# Reshaping a minibinder against a viral endonuclease

We begin with an 80-residue minibinder resting against a viral endonuclease, its second helix and third strand forming most of the interface. Every complex here is a model, and every binding outcome is a prediction drawn from it.

Target: MRKEEQKMWDRLKPQMQALGVKYDRVESPATAPDFPDLAYTWGRRHGFIEMKATEIDDKGRLDLRHFTPGQRRWLRNRSPGGATWLLIRVYGPEEMWLVLKGTFAFSVADRPTLLDIEPFTYLTHKGGVTAEWLRQWLLQA

Starting binder: SLANEADLERFLREIRRRLLAGGLSRKSAKKLVARTRRTLRRFDATVDGPVEVRPEVDMAAKRLSVVFPNGDAIKFKIVN

Structure prediction before any mutation:
Amino acid sequence: MRKEEQKMWDRLKPQMQALGVKYDRVESPATAPDFPDLAYTWGRRHGFIEMKATEIDDKGRLDLRHFTPGQRRWLRNRSPGGATWLLIRVYGPEEMWLVLKGTFAFSVADRPTLLDIEPFTYLTHKGGVTAEWLRQWLLQA
Amino acid sequence: SLANEADLERFLREIRRRLLAGGLSRKSAKKLVARTRRTLRRFDATVDGPVEVRPEVDMAAKRLSVVFPNGDAIKFKIVN
């Protein structure tokens, strides 16, 4: 959908393939418009990932206004039953990736600072995404 | 539970007690408790009703966690 989210996927796909993760990239269908961008299976774990790409503005804030109430509700409501994730790529001079559990989907403001989002962040990675970093969270509950 | 102000303040008092017992200064404990209060109020959800949470203070790892029933946690760095 968004070009920057496609760039996120282009970086993730080779790493997921290297791990042997089974996945489907999902276009939002008319019957389920809030469905996450990515569904995956790895071993006995099934999960769903909503992808958001952003940058830090000149006031130190991320722009997450494209993380809609419907998408937040989807991740939050299903978090008791399985792995639901918000994956944020923060592009800029030093690329950063944040992963958050769907439990906290409504705790993330529309324009948070990094300090605002830090307590809800499961893992942070600086630099390009690696298979080693994905291994740290894809199998988690 | 994080359903009301009284339960929240009781929870924060227990966190403060554990931080002090772990050796954190009163000044640093006050700052961390205040940050925790602000963060938990952002989570003050109308979504699924009262949420039972458990504090976890790990002085060795310098981490305060607020642990939800499904095991997920809100995490804060402990700085003295």
């Amino acid at each position: 959908m968004r070009k920057e989210e496609q760039k996120m996927w282009d970086r993730l796909k080779p790493q997921m393939q290297a791990l042997g993760v089974k996945y489907d990239r999902v276009e939002s269908p008319a019957t389920a418009p809030d469905f996450p961008d990515l569904a995956y299976t790895w071993g006995r774990r099934h999960g769903f990932i909503e992808m958001k790409a952003t940058e830090i503005d000149d006031k130190g804030r991320l722009d997450l206004r494209h993380f809609t109430p419907g998408q937040r509700r989807w991740l939050r409501n299903r978090s008791p039953g399985g792995a639901t994730w918000l994956l944020i790529r923060v592009y800029g001079p030093e690329e950063m990736w944040l992963v958050l559990k769907g439990t906290f989907a409504f705790s993330v403001a529309d324009r948070p600072t990094l300090l605002d989002i830090e307590p809800f962040t499961y893992l942070t990675h600086k630099g390009g995404v690696t298979a080693e970093w994905l291994r740290q969270w894809l199998l988690q509950a | 539970s994080l359903a009301n102000e009284a339960d929240l303040e009781r929870f924060l008092r227990e966190i403060r007690r554990r931080l002090l017992a772990g050796g954190l200064s009163r000044k640093s404990a006050k700052k961390l408790v205040a940050r925790t209060r602000r963060t938990l109020r952002r989570f003050d959800a109308t979504v699924d009703g009262p949420v039972e949470v458990r504090p976890e203070v790990d002085m060795a790892a310098k981490r305060l966690s607020v642990v939800f029933p499904n095991g997920d946690a809100i995490k804060f760095k402990i700085v003295n």

The binder's Thr39, Phe68, Ile74 and Phe76 cover a hydrophobic patch made of the target's Phe104, Pro119 and Phe120. Around it, the binder's Arg35, Asp48 and Asp72 form salt bridges to the target's Glu118, Arg76 and Lys101, respectively. Each step swaps a few binder residues in the template, our best design so far, and is judged against it.

## 1. Positions 42, 72 and 74

We put glutamate in place of Arg42, methionine in place of Asp72 and arginine in place of Ile74. Predicted binding is sharply reduced, and no reliable pose emerges. In the template, Arg42 hydrogen-bonds to the backbone of target Ser107, Asp72 pairs with target Lys101, and Ile74 sits on the hydrophobic patch. Burying a charge there is plausibly costly, though we cannot separate the swaps.

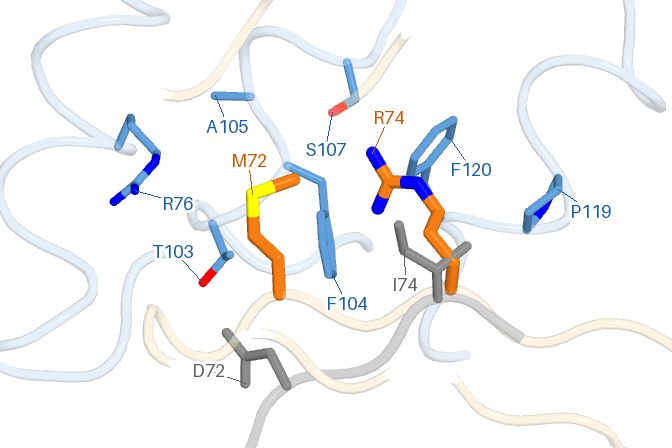
Methionine for Asp72 and arginine for Ile74, laid onto the earlier pose near target Thr103, Phe104, Pro119 and Phe120, with old side chains gray, new ones orange and target residues blue. These views use one predicted model apiece and draw its polar contacts as dashes; only those that persist from model to model count as bonds in the text.

## 2. Positions 42 and 72

With tyrosine in place of Arg42 and asparagine in place of Asp72, the design is predicted to bind worse. Tyr42 only grazes the target, giving up the bond to its Ser107. Asn72 hydrogen-bonds to target Lys101 and Thr103 but, being neutral, cannot form the salt bridge. The binder's Asn70 also lets go of target Thr103.

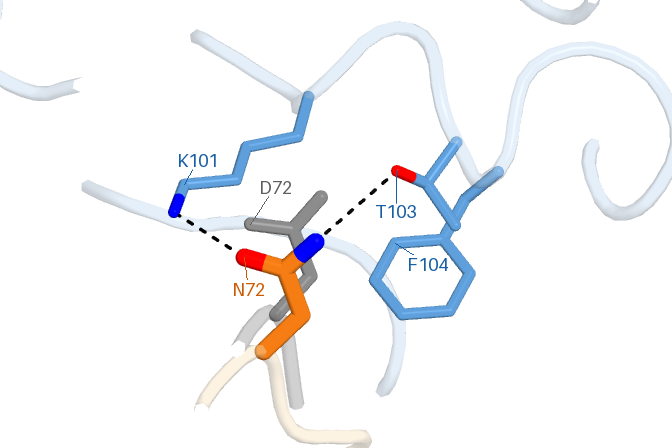
Asparagine in place of Asp72, beside target Lys101, Thr103 and Phe104.

## 3. Positions 70 and 75

Glutamine in place of Asn70, together with histidine in place of Lys75, is predicted to diminish binding. The longer glutamine loses the loop's hydrogen bond to target Thr103. His75 keeps the strand's bond to target Pro119, which uses only backbone atoms. Either swap could be responsible.

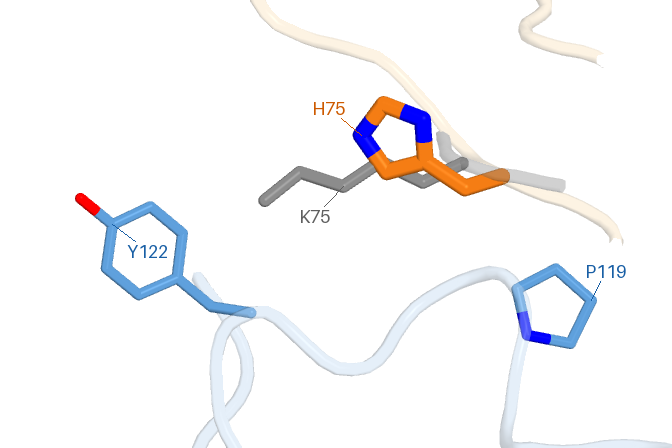
Histidine in place of Lys75, with target Pro119 and Tyr122.

## 4. Positions 35 and 39

On the second helix, we try tyrosine in place of Arg35 and serine in place of Thr39. Predicted binding is improved, and this becomes the template. Tyr35 gives up the salt bridge to target Glu118, but still hydrogen-bonds to the backbone of target Leu115 and lays its ring against that leucine and Pro119. Ser39 stays on target Pro119 and Phe120, while the binder's Arg42 gains contacts with target Asp116 and Phe120. Together, the swaps may seat the helix more snugly.

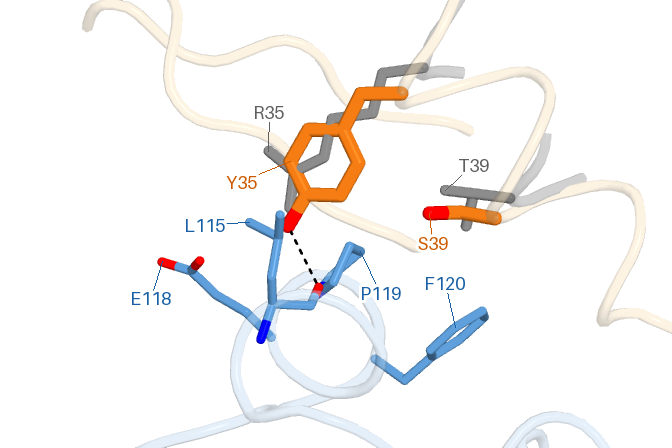
Tyrosine for Arg35 and serine for Thr39, with target Leu115, Glu118, Pro119 and Phe120.

## 5. Positions 47 and 70

Tryptophan in place of Val47 and histidine in place of Asn70 leave predicted binding essentially unchanged. Val47 touches target Phe106 in the template and Asn70 bonds to target Thr103, yet neither replacement finds a lasting partner. The binder's Asp48 also loses its salt bridge. These loop contacts appear dispensable here, and we keep the template.

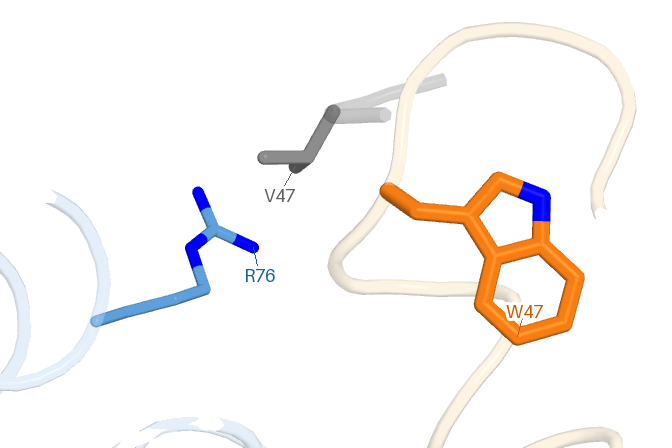
Tryptophan in place of Val47 near target Arg76, with the old binder laid onto the new pose.

## 6. Positions 47 and 73

Next come threonine in place of Val47 and tryptophan in place of Ala73. The design is predicted to bind about as well, so neither is kept. Threonine's hydroxyl allows an exchange, a hydrogen bond to target Arg76 for the packing against Phe106. On the third strand, Trp73 merely brushes target Phe104, much as alanine does.

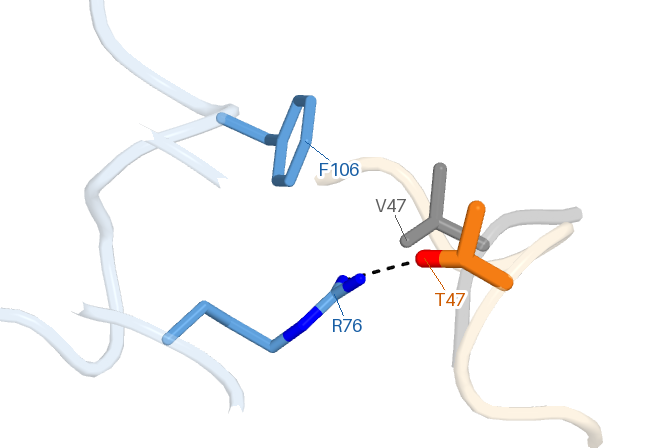
Threonine in place of Val47, with target Arg76 and Phe106.

## 7. Positions 48 and 60

Glutamate in place of Asp48 and lysine in place of Ala60 are predicted to boost binding, and both enter the template. Glu48 keeps the salt bridge to target Arg76, while loop position 60 has no stable contact before or after. Glutamate's extra reach may help, but the contacts do not explain the gain.

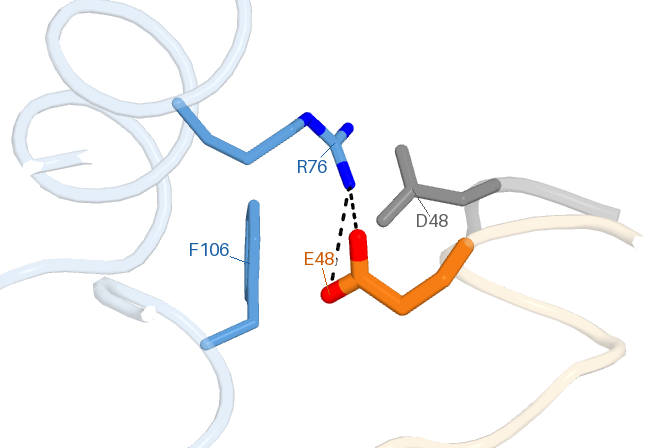
Glutamate in place of Asp48, with target Arg76 and Phe106.

## 8. Positions 35 and 73

Now we put phenylalanine in place of Tyr35 and valine in place of Ala73. Predicted binding is reduced. The ring still lies on target Leu115 and Pro119, but without a hydroxyl it cannot bond to the leucine's backbone. Position 73 remains marginal, making that missing bond the likelier cause.

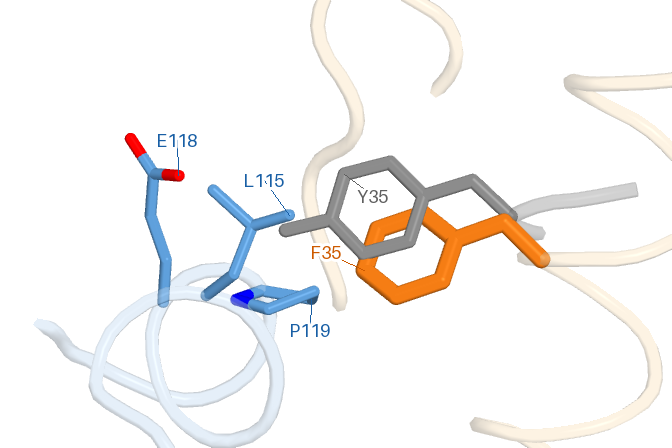
Phenylalanine in place of Tyr35, with target Leu115, Glu118 and Pro119.

## 9. Positions 35 and 46

With arginine in place of Tyr35 and alanine in place of Thr46, the design is predicted to bind worse. Arginine bonds to target Leu115 and recovers the Glu118 salt bridge, but leaves Pro119. The binder's Lys75 loses a hydrogen bond to the backbone of target Tyr122. Neither residue at 46 holds a contact, suggesting that tyrosine's packing outweighs the charge pair.

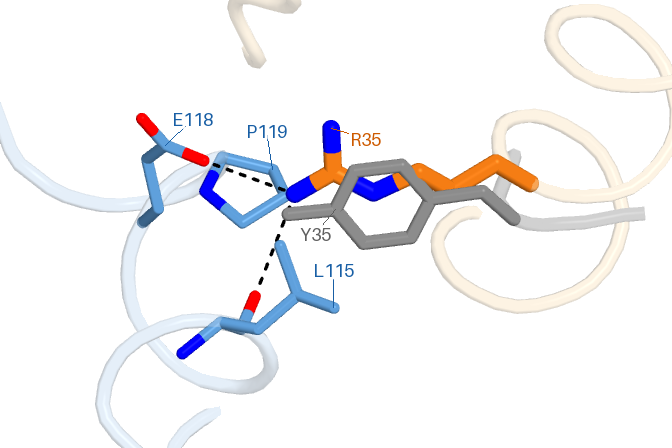
Arginine in place of Tyr35, with target Leu115, Glu118 and Pro119.

## 10. Positions 35 and 39

Serine in place of Tyr35 and leucine in place of Ser39 are predicted to diminish binding greatly. Ser35 seems too short to reach target Leu115 or Pro119, and the binder's Lys75 again loses target Tyr122. Leu39 touches target Pro119 as well as Phe120, but its bulk may crowd the helix.

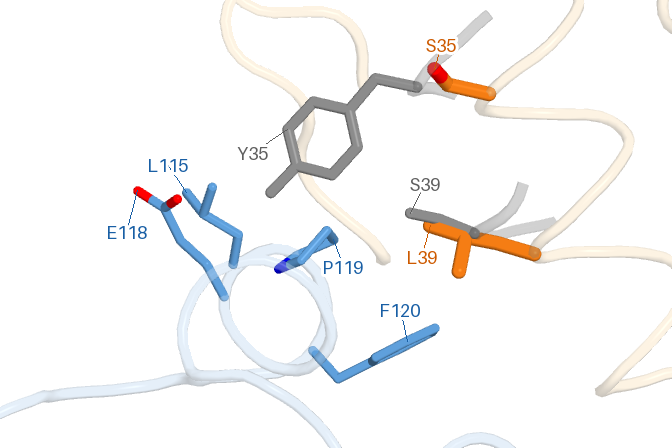
Leucine for Ser39 and serine for Tyr35, with target Leu115, Glu118, Pro119 and Phe120.

## 11. Positions 44, 46 and 77

We put leucine in place of Asp44, histidine in place of Thr46 and proline in place of Lys77. Predicted binding is greatly improved, and all three join the template. None of the old residues holds a steady contact. Now His46 rests against target Phe106, and its backbone hydrogen-bonds to target Arg76. Leu44 stays clear and Pro77 skims target Glu118, while the binder's Asn70 loses its bond to target Thr103. Histidine offers the most visible explanation, though the others may help by shaping the binder.

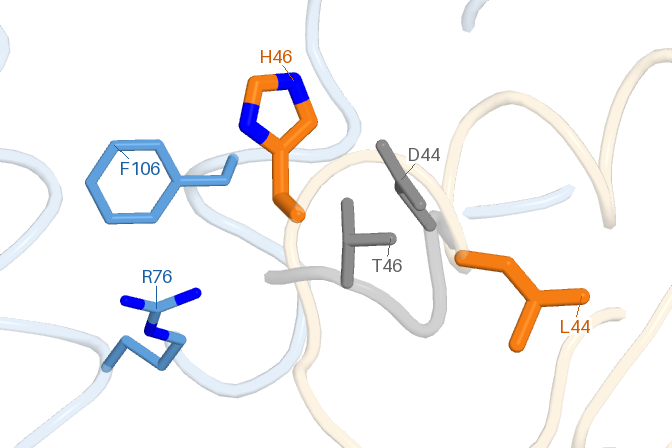
Histidine for Thr46 and leucine for Asp44 near target Arg76 and Phe106, with the old binder laid onto the new pose.

## 12. Positions 39 and 76

With aspartate in place of Ser39 and leucine in place of Phe76, the design is predicted to bind far worse. Asp39 presses a charge against target Pro119 and Phe120, probably a poor exchange for water. Leu76 scarcely reaches the proline that phenylalanine covers. The binder's Tyr35 also loses its hold on target Leu115 and Pro119, so the disruption spreads.

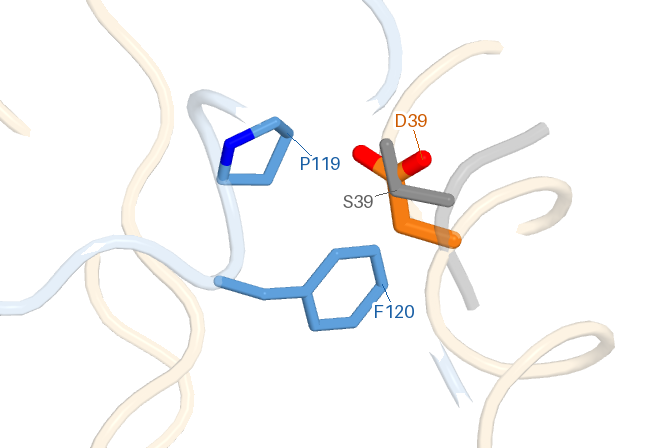
Aspartate in place of Ser39, against target Pro119 and Phe120.

## 13. Positions 42, 68 and 73

Glutamate in place of Arg42, leucine in place of Phe68 and leucine in place of Ala73 leave predicted binding about level. Glu42 still touches target Ser107 but loses arginine's hydrogen bond and its packing on target Ala109 and Phe120. The binder's Phe43 picks up that Phe120, perhaps compensating. Leu68 still covers target Phe104, and Leu73 stays marginal. The template stands, and we learn that glutamate at 42 need not be damaging.

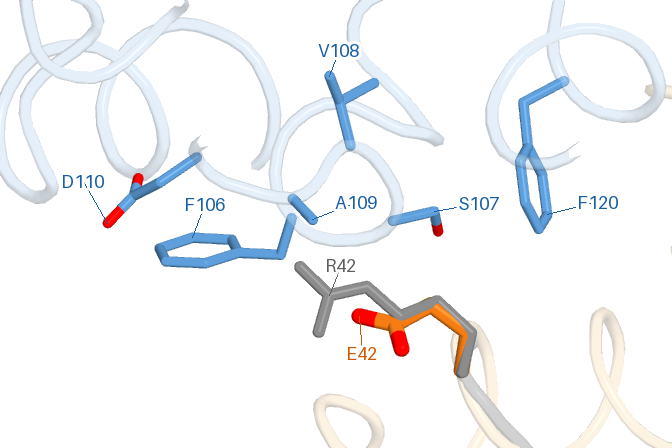
Glutamate in place of Arg42, near target Ser107, Ala109 and Phe120.

## 14. Positions 35 and 38

We try serine in place of Tyr35 and tyrosine in place of Arg38. Predicted binding is reduced. Serine again forfeits target Leu115 and Pro119, while neutral Tyr38 only grazes target Asp116, arginine's salt-bridge partner. Both losses may contribute.

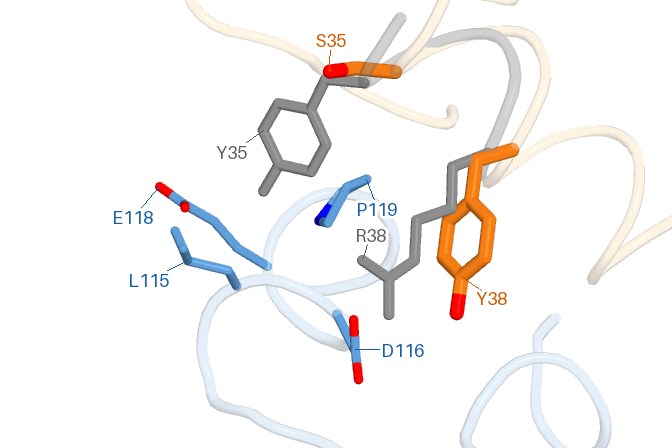
Serine for Tyr35 and tyrosine for Arg38, with target Leu115, Asp116, Glu118 and Pro119.

## 15. Positions 68 and 73

With leucine in place of Phe68 and methionine in place of Ala73, predicted binding is essentially unchanged, and neither is kept. Leucine again takes over the contact with target Phe104, and Met73 hardly meets the target. The binder's Phe43 gains target Phe120 while its Arg38 loses the salt bridge, so that charge pair seems optional.

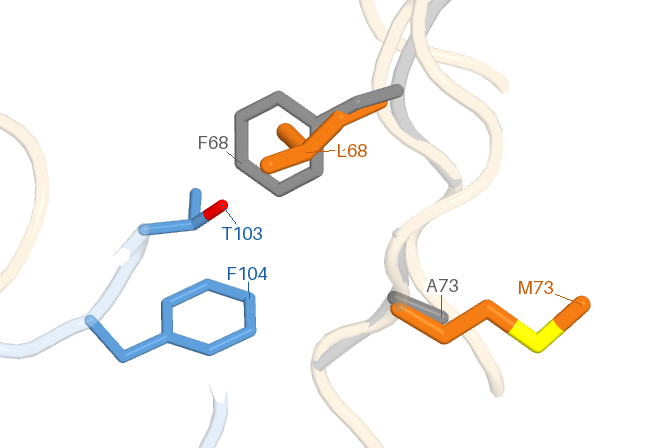
Leucine for Phe68 and methionine for Ala73, with target Thr103 and Phe104.

## 16. Positions 39, 42 and 43

Aspartate in place of Ser39, histidine in place of Arg42 and arginine in place of Phe43 are predicted to diminish binding severely. No dependable pose remains to inspect. In the template, Ser39 lies on target Pro119 and Phe120, Arg42 bonds to target Ser107, and Phe43 meets target Phe104. Two new charges facing the hydrophobic patch are a plausible cause.

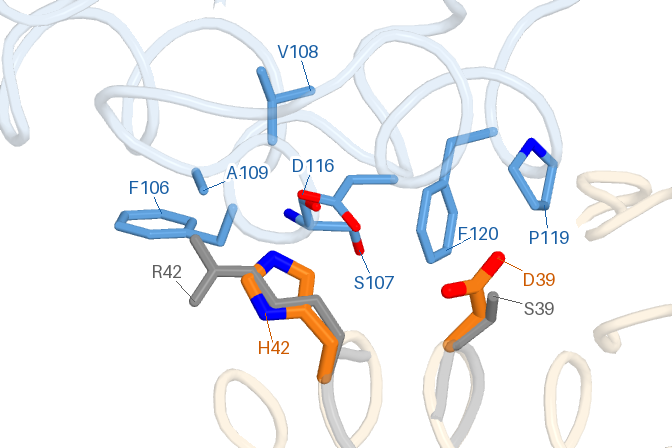
Histidine for Arg42 and aspartate for Ser39, laid onto the earlier pose near target Ser107, Asp116, Pro119 and Phe120.

## What this target wants

The best design comes from step 11 and carries Tyr35, Ser39, Leu44, His46, Glu48, Lys60 and Pro77. It is predicted to bind far better than the start, with a confidently modelled interface.

Final binder: SLANEADLERFLREIRRRLLAGGLSRKSAKKLVAYTRRSLRRFLAHVEGPVEVRPEVDMKAKRLSVVFPNGDAIKFPIVN

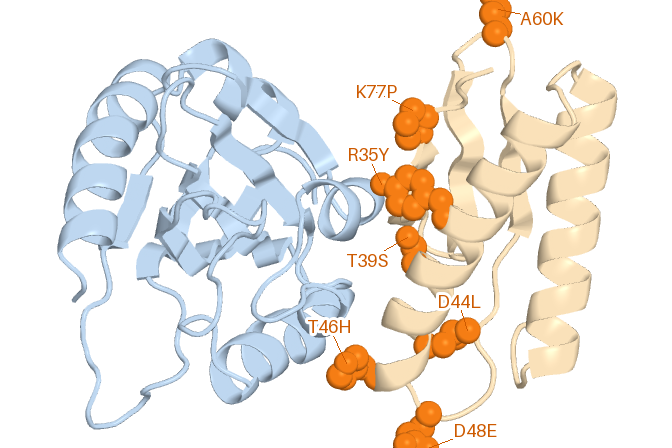
The final complex, with the target pale blue, the binder pale orange and side chains that differ from the start as orange spheres.

The predictions favor a nonpolar cover over the target's Phe104, Pro119 and Phe120, supplied by the binder's Phe43, Ile74, Phe76 and either phenylalanine or leucine at 68. Beside these, they favor a small, neutral residue at 39 and tyrosine at 35, which offers target Leu115 both a ring and a hydrogen bond.

At the rim, the favored design sets His46 against target Phe106 and Arg76, pairs Asp72 with target Lys101, and ties Lys75 to the backbone of target Pro119 and Tyr122. Its Arg38 and Arg42 add contacts that seem less essential, and positions 47 and 73 appear tolerant.

Since the swaps come in groups, these preferences remain inferences. The predictions argue against removing the ring or hydroxyl at 35, adding bulk at 39, and above all placing charge at 39, 43 or 74, where the binder faces the hydrophobic patch.